# Editing an antibody against a FlgD/Vpr Ig-like domain

The target was a FlgD/Vpr Ig-like domain-containing protein: MSGRGLRYYLGYPEPNPSRGKVMVEYSVPEDVKVRLGVYDVAGRRVRDLVSGRVKAGIHRLEWDRRDVRGRLLPSGVYFLRLEAGEFRKTRKLLLLGR

The starting antibody Fv, numbered sequentially along each chain, was: VH: QVQLQESGPGLVKPSETLSLTCTVSGGSISRGGQYWGWIRQPPGKGLEWIGSINHLGIDFYNPSLKSRVTISVDTSKNQFSLKMNSMTAADTAVYYCARIRATVYYSPGQPATFYIDYWGQGTLVTVSS VL: QSALTQPPSVSGAPGQRVAISCTGSSANSGDLYGFHWYQQLPRTAPKLLIYGNDKRPSGVPDRFSGSQSGTSASLVITGLQPEDEADYFCQSTYRSTAALVFGTGTKVTVL

This is the structural model for those sequences.
């Protein structure tokens, strides 16, 4: 639904597939508690990209393909999931060999 | 390098609708992280943002113009457009299309800010009887 | 009207330093986020000069610098050159609406 300005959304990660870094964009229309995480196929959270209250607006960040300990994630299928208030959205992400 | 080219009529009668198209070359309108916008500049005056749109159709408008402005994107033609209804002499201006980028801030919870990295050459639109 | 006020003009001799302020109004200034600057030569489209408060895109000389303090921003030109004579606009974004707003513009005159 176009023409409404700020809304809840999670963009597609780019590039996808990725051999390295991934750009992520999401939006919230109000100040809200957010969790944006990367999950493996078993549903385990391998990285928190955002966790906490964020301001209304469009948010854009770069992920370096590293887990919480700084190690590069192996090739495979991952899921990027945004939780913002009651909004939930998941995008599939394919990481390729470097 | 991205290039932007405005096209459309240079003369519009009062009360009619302005229709402008911007053709993008040297880059794809379908990629994320980009917004496509229209800015105008009345003769001898400053710059006014009209609105912006991304490839998903997420659009934003200057509140003072929102009631009569629509911006559309056509990813298959690598184009985006402006329609502005009910034109008056006060709408006479140079109209620019633009690529708008979002900054990346790594401070948690801070939204992106937006800037224009490529401008079209501009097209003068005169509203005259 | 504009939420961002700039001096109408500044001037300097070649080689001198000039600074251009960009100041948010108190009514809306807390919602402004991130400052960017454009140079507009006569009868041409504006060109990006500074983005993200202080970053220069490729091809912009390092004599142009930007800074931000609170709801105000500043563009500094050192080593002023005749080709720097132009109009300069600051621009910001309203955080809560993602709307763009331009400053009132400053004409730089080179002696």
């Amino acid at each position: 639904m176009s023409g409404r300005g700020l809304r809840y959304y999670l963009g597609y990660p780019e590039p996808n597939p990725s051999r390295g870094k991934v750009m992520v964009e999401y939006s919230v229309p109000e100040d809200v508690k957010v969790r944006l995480g990367v999950y493996d196929v078993a549903g385990r959270r391998v990285r928190d990209l955002v966790s906490g209250r964020v301001k209304a607006g469009i948010h854009r960040l770069e992920w370096d393909r590293r887990d919480v300990r700084g190690r590069l994630l192996p090739s495979g299928v991952y899921f990027l999931r945004l939780e913002a208030g009651e909004f939930r959205k998941t995008r599939k992400l394919l990481l390729l060999g470097r | 390098q991205v290039q932007l080219q405005e096209s459309g009529p240079g003369l519009v009668k009062p009360s009619e609708t302005l229709s402008l198209t911007c053709t993008v070359s040297g880059g794809s309108i379908s990629r994320g992280g980009q917004y496509w916008g229209w800015i105008r500049q009345p003769p001898g005056k400053g710059l006014e943002w009209i609105g912006s749109i991304n490839h998903l159709g997420i659009d934003f408008y200057n509140p003072s113009l929102k009631s009569r402005v629509t911006i559309s994107v056509d990813t298959s033609k690598n184009q985006f457009s402006l329609k502005m209804n009910s034109m008056t002499a006060a709408d006479t201006a140079v109209y620019y299309c633009a690529r708008i980028r979002a900054t990346v801030y790594y401070s948690p919870g801070q939204p992106a800010t937006f800037y224009i990295d490529y401008w079209g050459q501009g097209t003068l639109v005169t509203v005259s009887s | 009207q504009s939420a961002l006020t700039q001096p109408p003009s500044v001037s300097g001799a070649p080689g001198q330093r000039v600074a251009i302020s960009c100041t948010g109004s108190s009514a809306n200034s807390g919602d402004l986020y991130g400052f960017h600057w454009y140079q507009q030569l006569p009868r041409t489209a504006p060109k990006l000069l500074i983005y993200g408060n202080d970053k220069r895109p490729s091809g912009v000389p390092d004599r142009f610098s930007g800074s931000q303090s609170g709801t105000s921003a500043s563009l500094v030109i050192t080593g002023l050159q005749p080709e720097d004579e132009a109009d300069y606009f600051c621009q910001s974004t309203y955080r809560s609406t993602a709307a763009l707003v331009f400053g009132t513009g400053t004409k730089v005159t080179v002696l």

All structures and binding effects here, however plausible, were computed rather than measured.

## CDR-L3 and CDR-H1

Round 1 made light R95K, where the arginine lay against the target's similarly charged K55. With this edit, predicted affinity stayed about where it was. The lysine only grazed target L6, A56 and G57, and keeping the positive charge probably changed little. The starting design remained the parent, the best design so far.

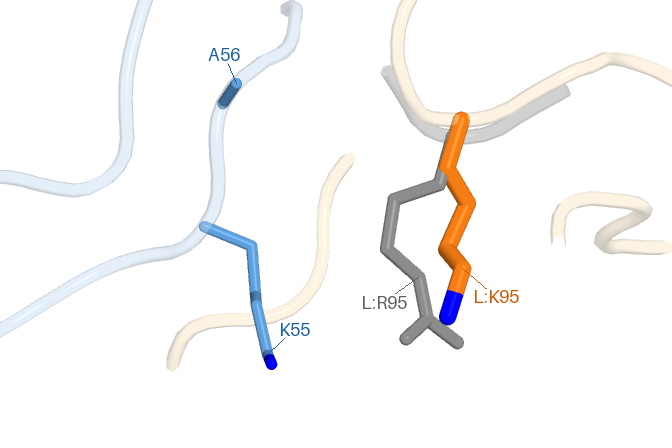
Light R95K near target K55 and A56, with the old side chain gray, the new one orange and target residues blue. Here and below, any dashes link polar atoms that lie close in one sampled model; the text follows the consensus of the predictions, so the two can differ.

Round 2 tried heavy R31H at an arginine that brushed target E14. For this variant, computed affinity stayed roughly level with the parent. Histidine was just as peripheral, and the edit was dropped.

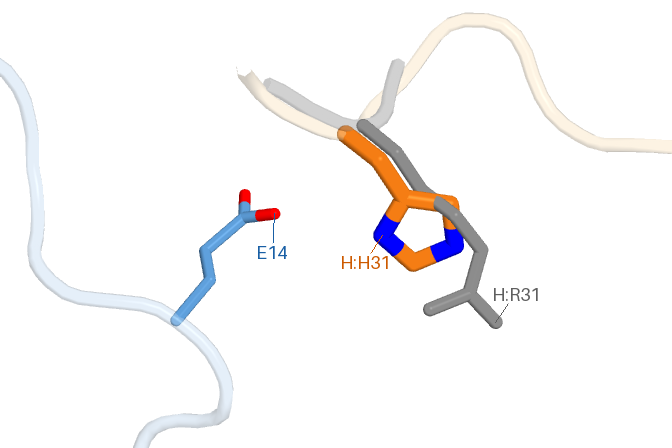
Heavy R31H beside target E14.

## CDR-H1 and CDR-H2

Round 3 combined heavy G32I + heavy I58L. The glycine's backbone hydrogen-bonded to target E14, while the isoleucine rested on target R7 and Y9. The pair's predicted affinity exceeded the parent's, and both edits were kept.

Heavy I32 retained the backbone bond and settled against target E14, M23, V24 and E25, while heavy L58 kept its predecessor's partners. Heavy R31 gained a salt bridge to target E14, and heavy N54 a hydrogen bond to target Y9. Filling the space beside the glycine plausibly helped, though neither edit was tested alone.

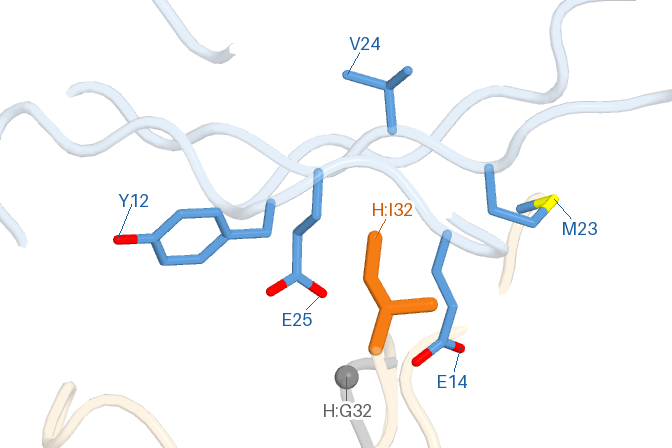
Heavy G32I among target Y12, E14, M23, V24 and E25.

Round 4 introduced heavy L56E, replacing a leucine that leaned on target Y9 and Y12. The edit was expected to improve binding and joined the parent. Glutamate still lay against target Y9, and hydrogen-bonded both to it and to the backbone of target Y12. It likely satisfied polar groups that leucine could only cover.

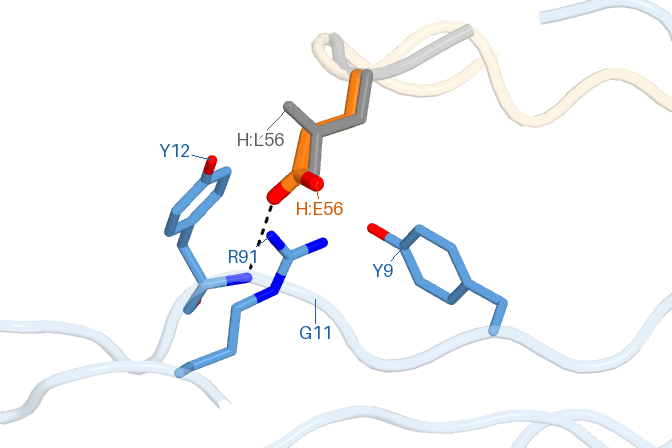
Heavy L56E with target Y9, G11, Y12 and R91.

## Around target R60

Round 5 tested heavy Y105T, where tyrosine skimmed target R60. Modelling suggested essentially unchanged binding, so the parent stood. Threonine hydrogen-bonded to the backbone of target R60, and heavy E56 gained a salt bridge to target R91. These bonds may only have repaid the cost of displacing water.

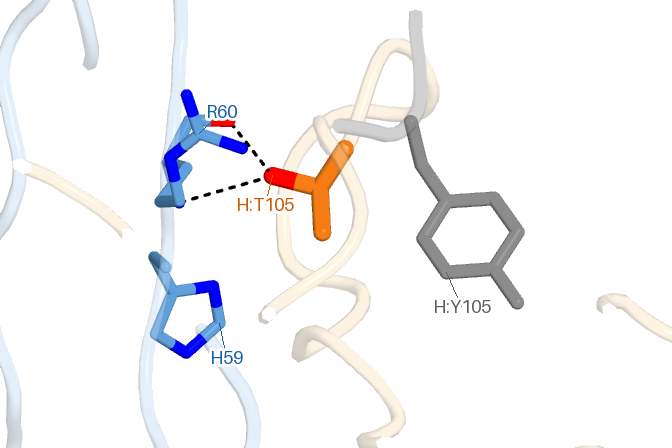
Heavy Y105T beside target H59 and R60.

Round 6 replaced the same loosely engaged tyrosine through heavy Y105V. No real effect on affinity was expected, and the edit was set aside. Valine found no lasting contact, though the salt bridge to target R91 reappeared. The aromatic ring seemed dispensable.

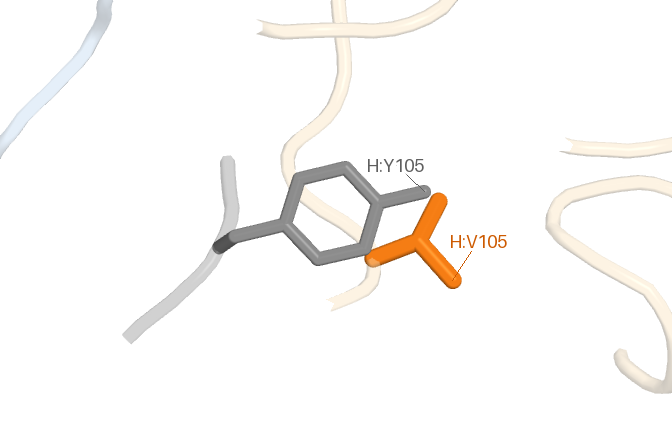
Heavy Y105V, with the old binder laid onto the new pose.

Round 7 paired heavy G33Q + heavy Y61L. The glycine sat at the fringe of target E25 and R60, and the tyrosine rested on target R4. With these edits, predicted affinity fell sharply, and both were discarded.

Glutamine hydrogen-bonded to target R60 and the backbone of target M23, but heavy I32 lost its hold on target M23 and V24. Leucine met target G3 in place of R4. Crowding in CDR-H1 or loss of the tyrosine could have been responsible.

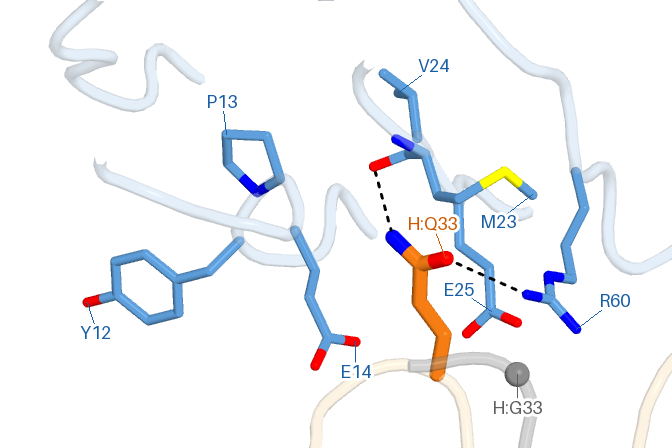
Heavy G33Q near target E14, M23, V24, E25 and R60.

## Target L6, E14 and E25

Round 8 made light T97I at a threonine just within reach of target L6. This variant's modelled affinity stayed about level, leaving the parent in place. Isoleucine's contact was equally faint, so it probably buried little extra surface.

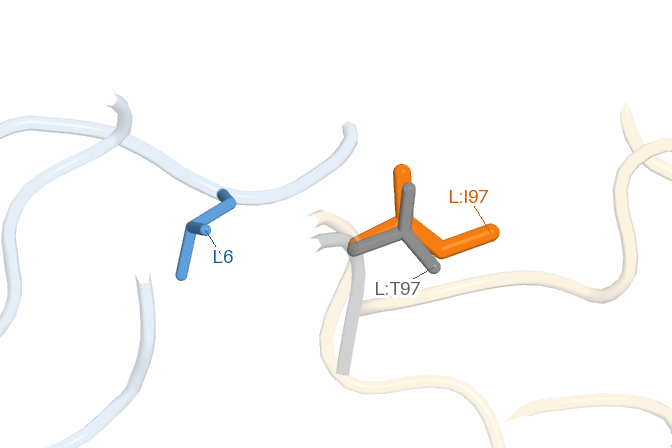
Light T97I beside target L6.

Round 9 combined heavy R31N + heavy Y35E + heavy F60L. The arginine had a salt bridge to target E14, the tyrosine hydrogen-bonded to and lay against target E25, and the phenylalanine covered target G5, L6 and I58. Predicted affinity trailed the parent's by a wide margin, and the set was dropped.

Asparagine lost the salt bridge, glutamate put a negative charge beside target E25, and leucine no longer reached target I58. Poorer electrostatics was a plausible cause, although this round could not separate the edits.

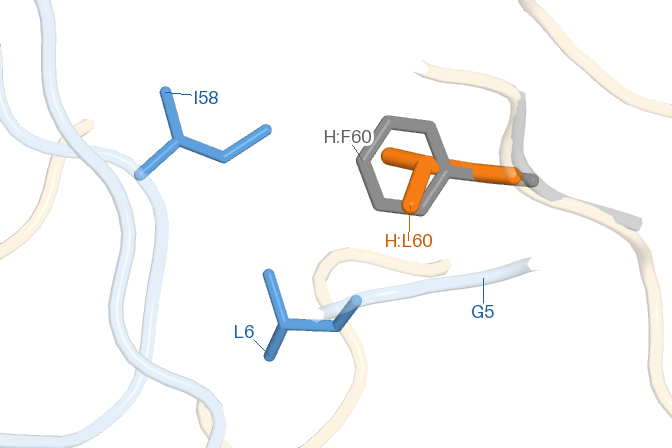
Heavy F60L with target G5, L6 and I58.

Round 10 tried heavy I32E, replacing the isoleucine nestled against target E14, M23, V24 and E25. It was expected to weaken binding and was not kept. Glutamate turned toward target Y9 and Y12, forming hydrogen bonds there, while heavy E56 lost its bond to the backbone of target Y12. The edit apparently gave up nonpolar packing to compete for partners already taken.

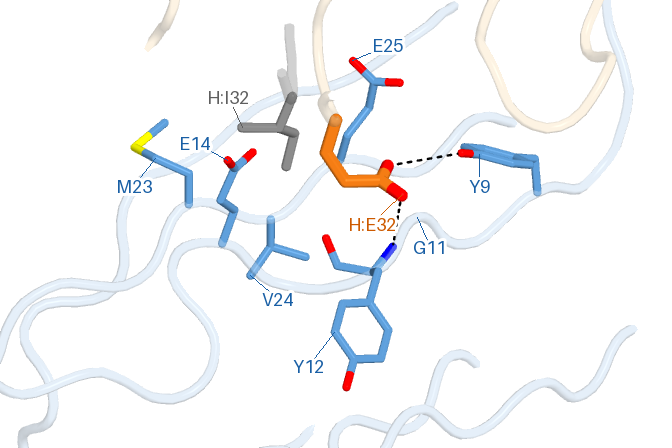
Heavy I32E among target Y9, Y12, E14, M23, V24 and E25.

## Across the heavy-chain loops

Round 11 made heavy D59Y + heavy A102Y + light T97W. The aspartate paired backbones with target G5 and formed a salt bridge to target R7. The alanine touched target R60 and bonded to it through its own backbone, while the threonine grazed target L6. The predicted effect on affinity was strongly detrimental, and the parent stood.

Heavy Y59 kept only a glancing contact with target G5, heavy Y102 traded its backbone bond for a hydrogen bond to target E25, and light W97 stayed peripheral. Losing the aspartate's anchoring may have mattered, but it was not isolated.

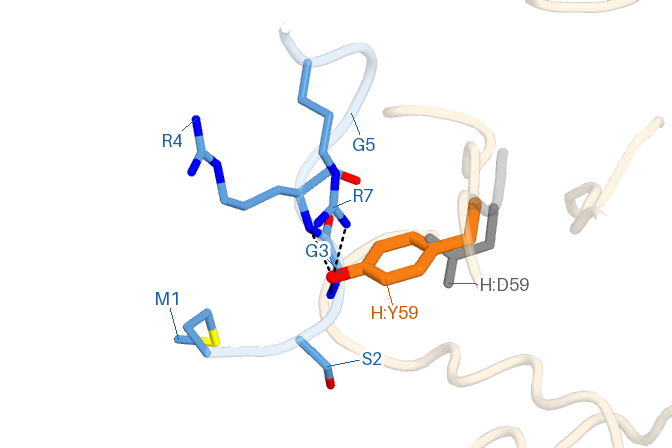
Heavy D59Y near target G3, R4, G5 and R7.

Round 12 tested heavy Y35K + heavy T103S + heavy A112M. The tyrosine held target E25, the threonine brushed target R60, and the alanine paired backbones with target I58. Modelling suggested poorer binding, so none was retained.

Methionine kept the backbone bond and added packing against target E25, I58 and R60. Serine had no stable partner, and lysine failed to engage target E25 despite its opposite charge. Charge alone seemed a poor substitute for the tyrosine's fit, though the other edits may have contributed.

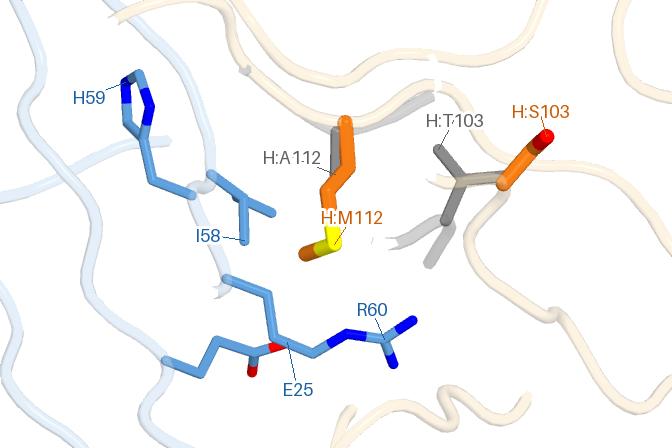
Heavy A112M + heavy T103S with target E25, I58, H59 and R60.

Round 13 combined heavy Y35E + heavy Y61V + heavy F114H, at residues touching target E25, R4 and I58 respectively. With these edits, computed affinity fell steeply, and they were discarded. Glutamate lost the hold on target E25, valine shifted to target G3, and histidine stayed on target I58. Removing both tyrosines may have been costly, as may placing a more polar ring against a hydrophobic side chain.

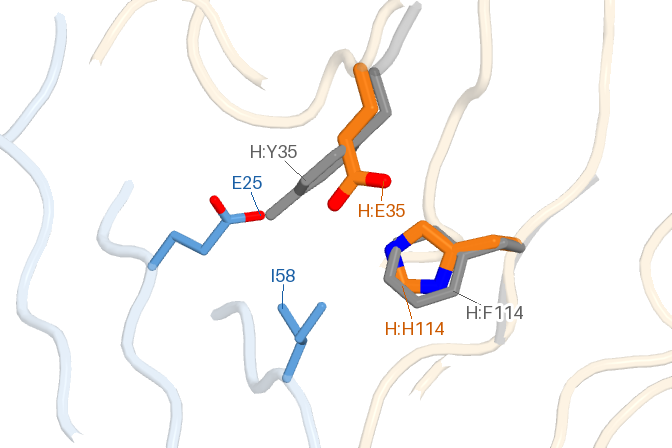
Heavy Y35E + heavy F114H beside target E25 and I58.

Round 14 paired heavy N54F + heavy V104Q. The asparagine hydrogen-bonded to target Y9, and the valine skimmed target R60. This variant's predicted affinity dropped far below that of the parent, which was retained.

Phenylalanine lay against target Y9 without the hydrogen bond, heavy E56 lost its bond to target Y12, and glutamine only brushed target M23 and R60. The bulky ring may have disrupted the polar network, although the two effects were not separated.

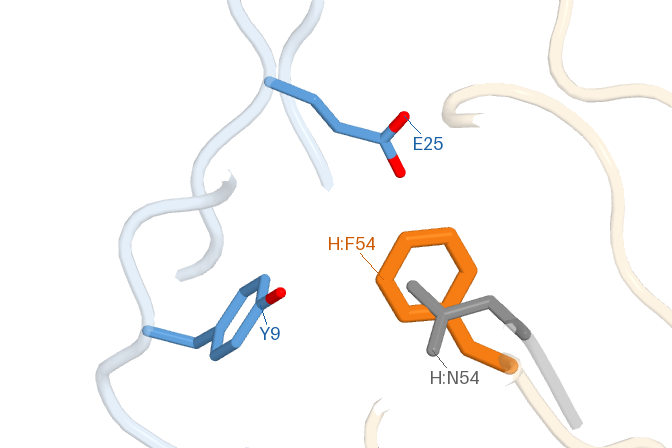
Heavy N54F near target Y9 and E25.

## Target I58, K55 and the N-terminal loop

Round 15 tried heavy F60L alone, at the phenylalanine covering target G5, L6 and I58. Its predicted affinity exceeded the parent's, and it was carried forward. Leucine kept the same partners and heavy E56 gained contact with target G11, which did not clearly explain the improvement. The result suggested that round 9's loss involved the accompanying edits.

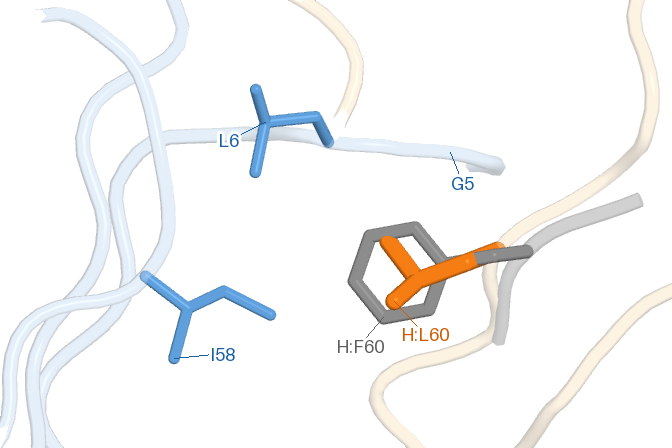
Heavy F60L beside target G5, L6 and I58.

Round 16 made heavy Y105T + heavy F114L + light R95D. The tyrosine had no lasting contact, the phenylalanine rested on target I58, and the arginine lay against target K55. The combination was expected to improve binding and became the parent.

Threonine bonded to the backbone of target R60, leucine stayed on target I58, and neighbouring heavy V104 gained packing against target M23 and L61. Aspartate formed a salt bridge with target K55 and paired backbones with target G57. Turning repulsion into attraction was an appealing explanation, since light R95K and heavy Y105T had each been neutral, but no single edit could take the credit.

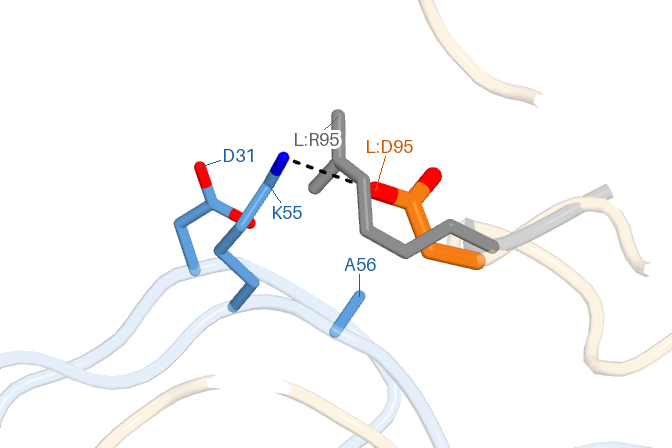
Light R95D with target D31, K55 and A56.

Round 17 tested heavy Y35W + heavy L58E + heavy D59K. The tyrosine engaged target E25 and I58, the leucine target R7 and Y9, and the aspartate target G5 and R7. Modelling suggested much poorer binding, and the parent stood.

Tryptophan kept only target I58, glutamate kept only target Y9, and lysine lost both the salt bridge and the backbone pairing. Several anchors probably gave way together.

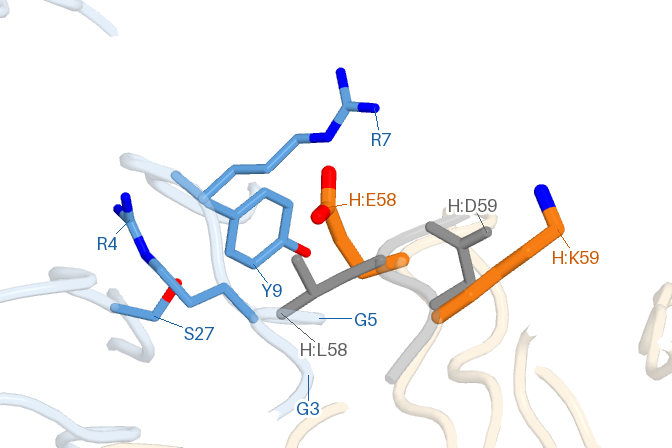
Heavy L58E + heavy D59K near target R4, G5, R7 and Y9.

## The whole interface

The best design came from round 16 and was predicted to bind far better than the start. It carried heavy G32I + heavy L56E + heavy I58L + heavy F60L + heavy Y105T + heavy F114L + light R95D.

Its sequence was: VH: QVQLQESGPGLVKPSETLSLTCTVSGGSISRIGQYWGWIRQPPGKGLEWIGSINHEGLDLYNPSLKSRVTISVDTSKNQFSLKMNSMTAADTAVYYCARIRATVTYSPGQPATLYIDYWGQGTLVTVSS VL: QSALTQPPSVSGAPGQRVAISCTGSSANSGDLYGFHWYQQLPRTAPKLLIYGNDKRPSGVPDRFSGSQSGTSASLVITGLQPEDEADYFCQSTYDSTAALVFGTGTKVTVL

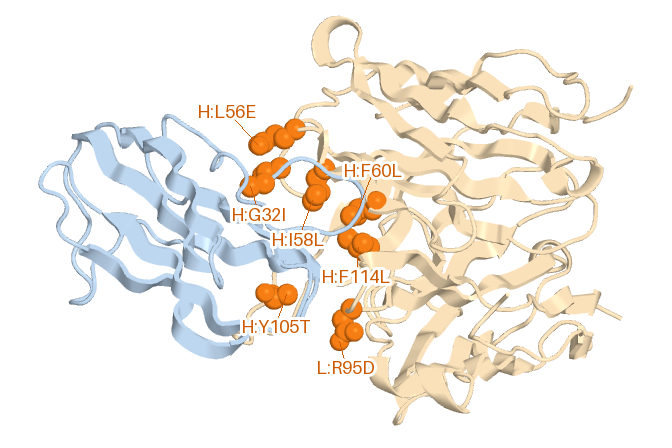
The final complex, with the target pale blue, the binder pale orange and side chains that differ from the start as orange spheres.

The predictions favored designs with aliphatic side chains at the packing sites: heavy I32 against target M23 and V24, heavy L58 on target R7 and Y9, heavy L60 on target L6, and heavy L114 on target I58. They favored hydrogen-bonding partners nearby, with heavy N54 and E56 at target Y9 and heavy Y35 at target E25. Acidic heavy D59 and light D95 complemented target R7 and K55, while CDR-H3 paired its backbone with target K55, I58 and R60.

The predictions disfavored glutamate at heavy position 32. Every design that replaced heavy Y35, D59 or Y61, or enlarged heavy G33 or N54, was also expected to bind worse. Those edits always came with others, so the case for leaving each of these residues alone was only suggestive.